Q: The target is a bacterial SRPBCC family protein, with this sequence: MIRGEGVEWIEGVTPQQVFDFVLDPAQYTKADTKIRWVTKLGDVPNGMIAREDGSFLGVANGSVVTRYVWEPPHKIDVTLEHGFIRGLHAWFEIDAHDGGTRLRHVEEVDFGWGPLGWIHDALLRSWWQKSVRQEVAEIARLLRAGERGKGLAAL

The starting binder is this nanobody: QVQLQESGGGLVQPGGSLRLSCAASGLTAEVLVASWYRQAPGKERELVATTNVVDDTTQYADSVKGRFTISRDNAKNTVSLQMNSLKPEDTAVYYCNLLTLRDGVYEDYWGQGTQVTVSS

A model of the two together, with the target as the first chain:
């Protein structure tokens, strides 16, 4: 299992504004370089099912079907329904903090390669961790620059 | 056994048009998404056009928007890509993909690909 985590405090924005940004594929894909396309497949209670297309370290394009469950404006949870990997769990924690908003984002992936694949894991783990940190930093930069998302209305 | 077969590729001059078709056989599950991908030599496969079968929404890569149109025919077993105003950078192998759902199980099916070459 490979884990990446990013944390940013973002001055001058509310939890709802951060929530609306990260749920808007037009805005979010500017920050997350792993995901190029998001297609909504349908609604579920407090969430959706989506198909996501992306690229991982230039080794292969892949697509996944993910289940989103949210608690506006504080939490978004994403789990794998189908795809080329064994497991995926990503989430956002969004909380008011000291006149701004604290955003924590974690992405965990299991590519399903056993102990023989550990040689490749070090580079991919480093890339994955860097990607998540850069993603959260870019979300913060775009929000500070005045970019806003449409939230659920974008879906 | 599900099989996807692309057809309609070939050699065409810049500014020309081609219509790709993808025929599915043996398919018993409901199609959720139909897509066209392409892969040029030495490059990663990229999504070109996609349609959500449930609500008929479509999406296109910026590089083909306004020139390419994805559609499904009345038989619902054929997905097409109309490619107009073709450019040399559209040269690639084009692949059809179907995402299906049956009894809570998602499946992806891929065709073998059809070559499109845009050259004078």

Where do they meet?

A: On the target's strands, around W37, T39 to V44, I49, R51, S63, V65, R67, E81 and H82. The binder's Y37, N97 and D108 engage the target's R51, its L47, T50 and Q59 cover W37, and its L99 and Y106 rest on V65. Numbering is sequential along each chain, with no antibody scheme. All structures and binding effects here come from computed models of the complex, not measurements. Each design is compared with the reference, the best one so far.

Q: After the binder mutations Q59L, E107F and D108S, does predicted binding go down?

A: Yes, steeply, and no reliable pose emerges. In the reference, Q59 in CDR2 hydrogen-bonds to the target's T39, while D108 in CDR3 forms a salt bridge with the target's R51. Leucine and serine cannot reproduce those bonds, which may explain the drop. E107 only grazes the target.

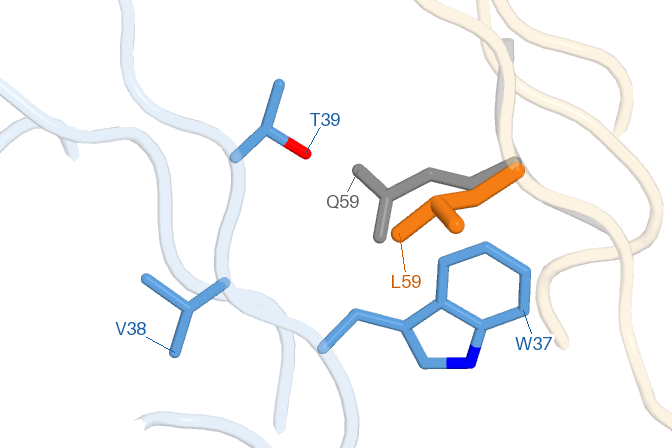
Q59L, laid onto the earlier pose near target W37 and T39, with the old side chain gray, the new one orange and target residues blue. In every panel, a dashed line is a polar contact in that particular model; the text goes by what most predictions agree on, which may be fewer bonds.

Q: Is modelled binding lost with V33T and N52A?

A: No, it's gained, and this becomes the reference. Threonine at CDR1 position 33 is about valine's size but adds a hydroxyl, which bonds to the target's R51. Alanine at CDR2 position 52 gives up a hydrogen bond to the target's K40 backbone. The new bond plausibly helps, though neither mutation appears alone.

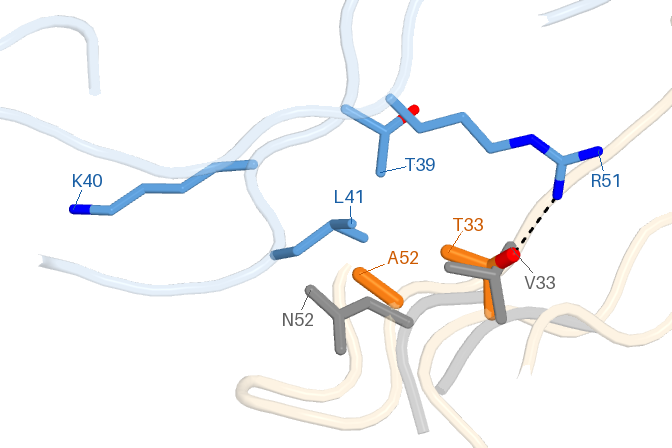
V33T and N52A beside target T39, K40, L41 and R51.

Q: Does the D55P, Y106I variant show enhanced predicted affinity over the reference?

A: No, greatly diminished, with no dependable pose. The binder's Y106 lies against the target's V65, E81 and H82, and isoleucine has neither its ring nor a polar group. D55 makes no lasting contact, but proline could distort CDR2.

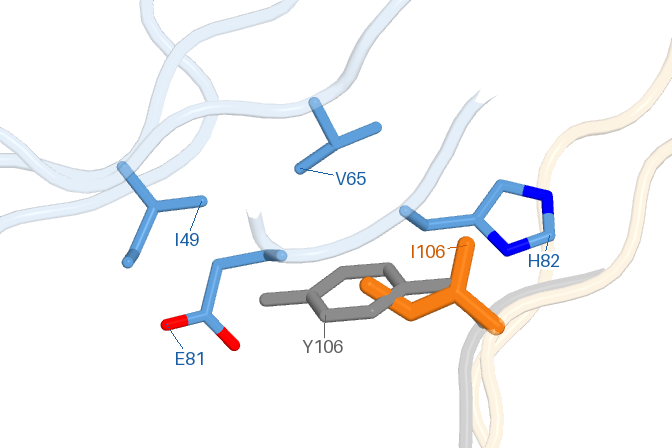
Y106I with target V65, E81 and H82.

Q: Would T33D, S35W, V54F and L99R make a stronger or a weaker candidate?

A: Much weaker, the models suggest, and its placement is uncertain. The binder's T33, S35 and L99 all border the target's R51. Tryptophan may crowd that spot, and arginine brings a like charge where leucine packed. The roles of the new aspartate and phenylalanine are unclear.

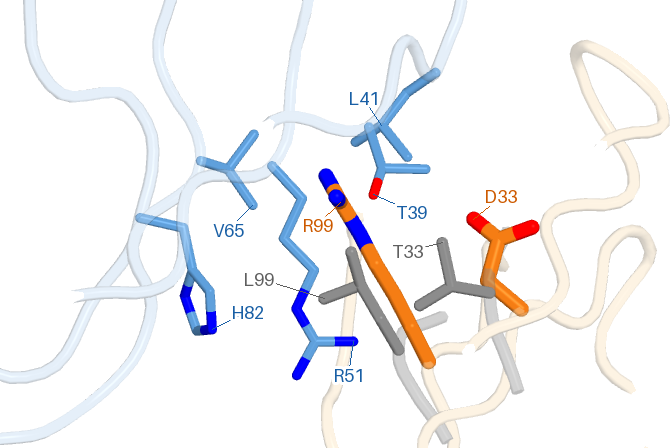
L99R and T33D, laid onto the earlier pose near target L41, R51 and V65.

Q: With L99Y and Y106A, is the binder predicted to hold more tightly?

A: No, binding is weaker, and the pose differs. The new tyrosine in CDR3 takes over the old one's target partners V65, E81 and H82, and also reaches I49. But it drops leucine's packing on the target's R51, and alanine only brushes the surface. One residue apparently cannot cover for two.

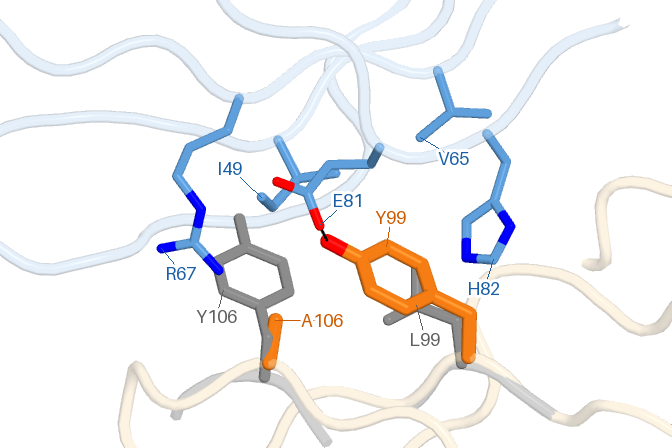
L99Y and Y106A near target I49, V65, E81 and H82, with the old binder laid onto the new pose.

Q: After L32Y, N97W and D108N, does computed binding fall?

A: Yes, sharply, leaving no trustworthy pose. The binder's N97 and D108 both bond to the target's R51, so replacing one with a bulky ring and neutralizing the other probably unsettles that site. The binder's L32, which packs against the target's L41, also grows larger.

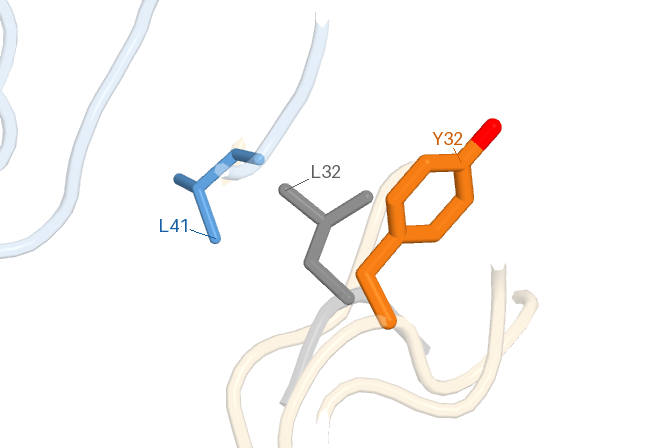
L32Y, laid onto the earlier pose beside target L41.

Q: Is predicted binding lost with L99V and Y106I?

A: Yes, it declines heavily, and the model cannot place the binder with confidence. Both CDR3 residues cover the target's V65 in the reference. Their shorter, branched replacements are still hydrophobic, so reach and shape seem to matter.

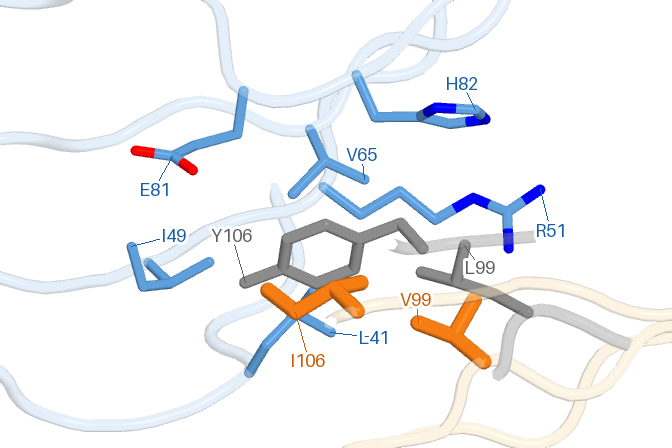
Y106I and L99V with target R51, V65, E81 and H82.

Q: Do T33H, V54K and N97L enhance the expected affinity?

A: No, it's comparable, so the reference stays. Binder positions 33, 37 and 97 all lose hydrogen bonds to the target's R51. In exchange, histidine packs against the target's T39, L41 and R51, and the framework's Y37 bonds to the target's S63, which may compensate. Lysine merely skims the target's L41 to D43.

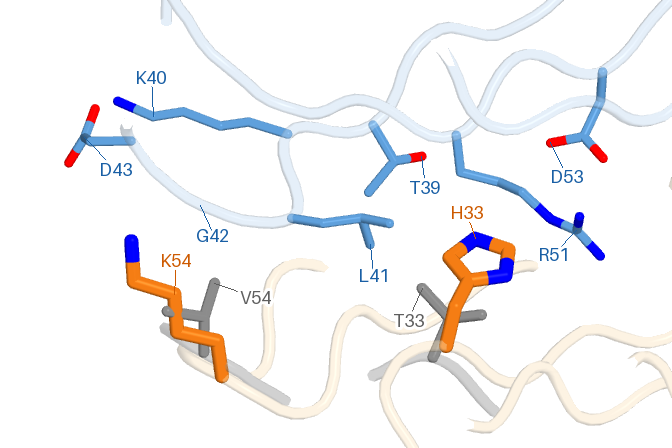
T33H and V54K near target T39, L41, D43 and R51.

Q: Would L32V and V54Q give a stronger or a weaker candidate?

A: Neither; it seems equivalent in the models and is not kept. Valine in CDR1 preserves the hydrophobic contact with the target's L41, and glutamine in CDR2 touches the target as lightly as the residue it replaces.

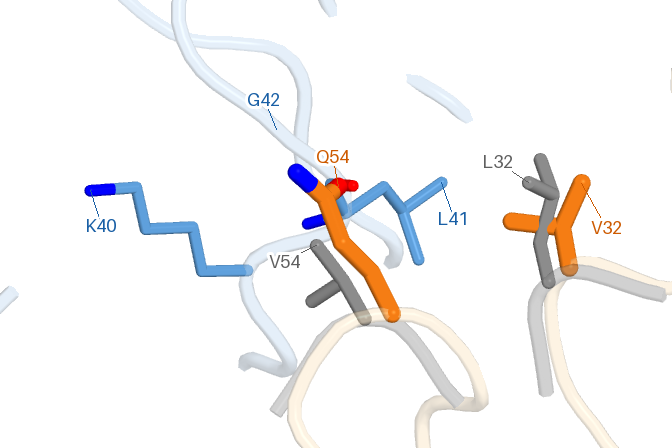
V54Q and L32V with target K40, L41 and G42.

Q: Is the L99A, Y106W variant predicted to bind more tightly?

A: No, far more weakly, with no credible pose. Alanine removes most of the side chain that packs on the target's R51 and V65. A larger ring at binder position 106 does not rescue this and may itself fit poorly.

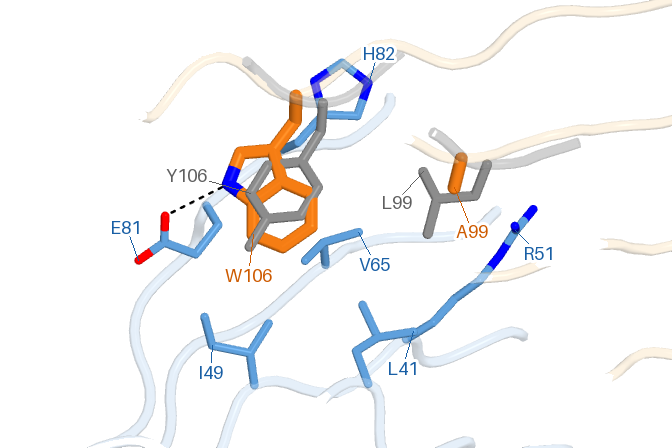
Y106W and L99A with target R51, V65, E81 and H82.

Q: After T33P, E107I and D108E, does modelled binding drop?

A: Yes, a long way. Proline packs on the target's L41 but cannot keep threonine's bond to R51. Glutamate retains aspartate's charge yet loses both the salt bridge to the target's R51 and the hydrogen bond to H82, suggesting that length matters too. Isoleucine makes no lasting contact, and the binder's L47 leaves the target's D53.

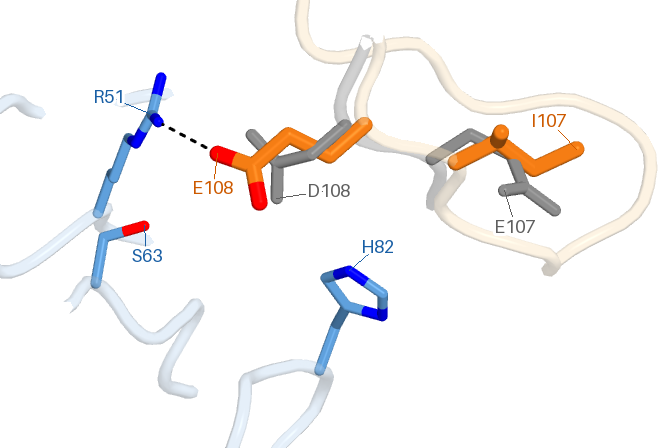
D108E and E107I near target R51, S63 and H82.

Q: Is predicted binding lost with L32A and D108L?

A: Yes, it declines severely. Alanine hardly reaches the target's L41, and leucine can form neither of aspartate's bonds to the target's R51 and H82. Two separate patches weaken, so either may be responsible.

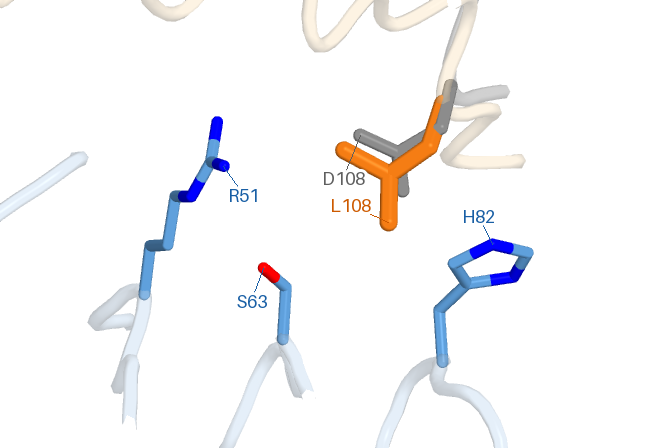
D108L with target R51, S63 and H82.

Q: Do Q59F, N97F and L99V enhance the computed affinity?

A: No, it's much diminished, and the pose is unresolved. The phenylalanines cannot make the reference's hydrogen bonds to the target's T39 and R51, and valine has less reach toward V65. Added bulk and lost packing could both contribute.

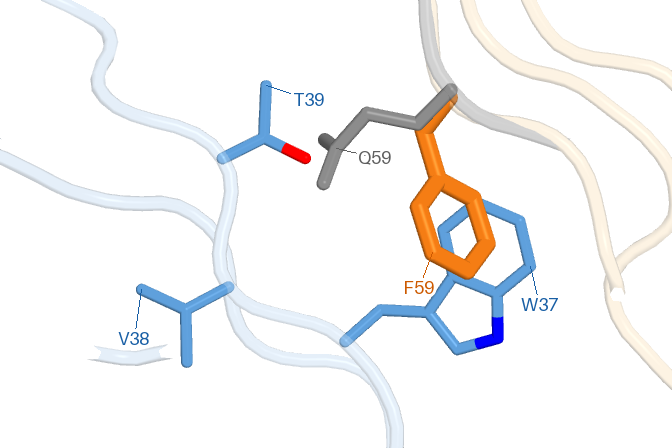
Q59F, laid onto the earlier pose near target W37 and T39.

Q: Would T33S, V54K, D55Y and E107K make a stronger or a weaker candidate?

A: Stronger, by prediction, and it becomes the reference. In CDR2, tyrosine turns an idle position into one that packs along the target's K40, L41 and G42 and hydrogen-bonds to D43, while lysine forms a salt bridge with that same D43. Serine keeps the bond to the target's R51, and the binder's K107 stays peripheral. V54K made no such bridge earlier, so it seems to depend on the accompanying mutations.

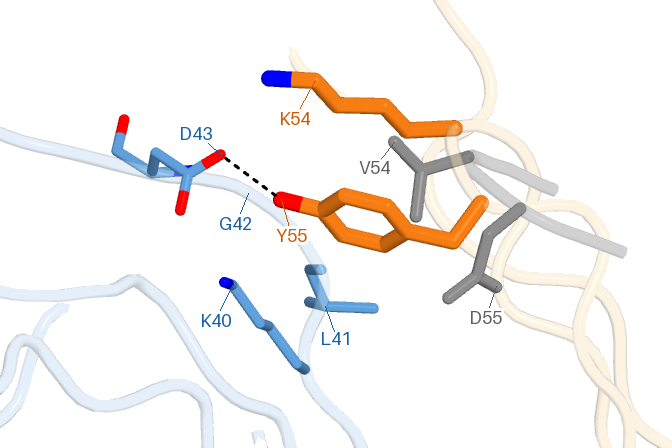
D55Y and V54K with target K40, L41, G42 and D43.

Q: With N97S, D103R and Y106S, is binding predicted to be tighter?

A: Yes, it is tighter, and this is now the reference. Serine at CDR3 position 106 trades ring packing for hydrogen bonds to the target's E81 and H82, polar partners that suit a hydroxyl. Binder positions 97 and 103 have no lasting contact before or after. Elsewhere, the binder's L32, S33 and L99 gain packing on the target's I49, L41 and H82 respectively, while framework contacts with the target's D53 and N61 disappear. The gain may reflect this wider adjustment.

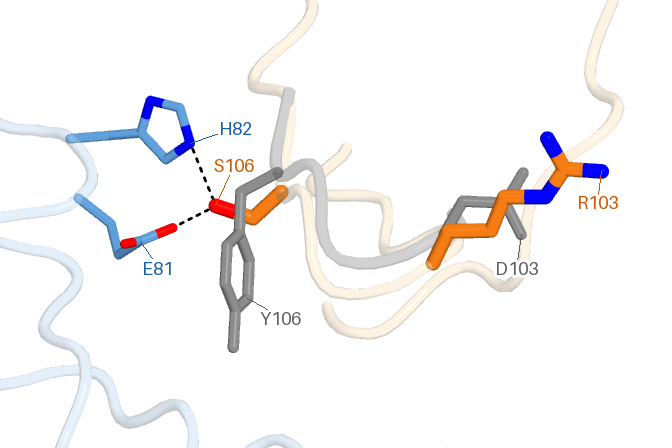
Y106S and D103R near target E81 and H82, with the old binder laid onto the new pose.

Q: After V31I, A52D, Y55G and S106Y, does predicted binding go down?

A: Yes, greatly, and the pose shifts. Glycine removes the ring lying on the target's K40 and L41, and aspartate loses alanine's packing on L41. Tyrosine at 106 regains the target's V65, and isoleucine at 31 stays out of contact. An earlier reference also carried Y106, so the stripped L41 patch is a likely contributor.

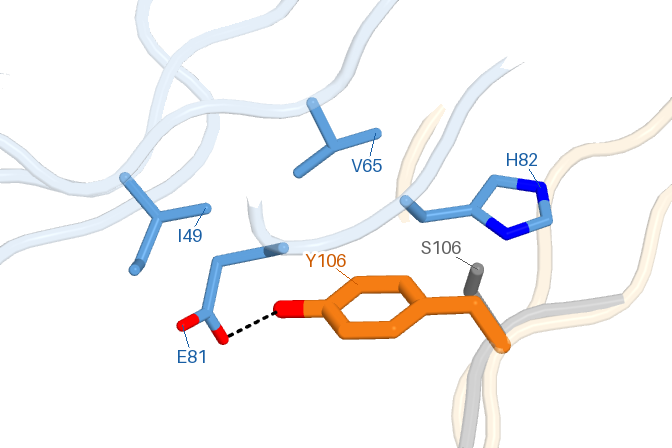
S106Y near target V65, E81 and H82, with the old binder laid onto the new pose.

Q: Which design comes out best overall?

A: The one carrying V33S, N52A, V54K, D55Y, N97S, D103R, Y106S and E107K. It has a confidently modelled interface and is predicted to bind far better than the start: QVQLQESGGGLVQPGGSLRLSCAASGLTAEVLSASWYRQAPGKERELVATTAVKYDTTQYADSVKGRFTISRDNAKNTVSLQMNSLKPEDTAVYYCSLLTLRRGVSKDYWGQGTQVTVSS

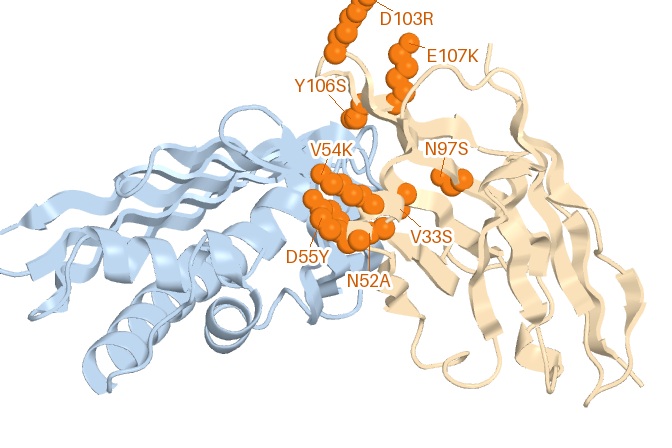
The final complex, with the target pale blue, the binder pale orange and side chains that differ from the start as orange spheres.

Q: What does this target want from a binder?

A: The predictions favor hydroxyls around the target's R51, supplied by the binder's S33, S35, Y37 and T50. They favor covering the target's L41 with a hydrophobic residue at 32, alanine at 52 and tyrosine at 55, with lysine at 54 pairing with the target's D43. The binder's L47 and Q59 cover the target's W37. In CDR3, leucine at 99 suits the target's V65 and H82, and serine at 106 suits E81 and H82.

They disfavor replacing the binder's Q59, L99 or D108, putting aromatic rings at 97 or isoleucine at 106, and stripping the packing around the target's L41. Because mutations always come in groups here, each of these preferences is an inference.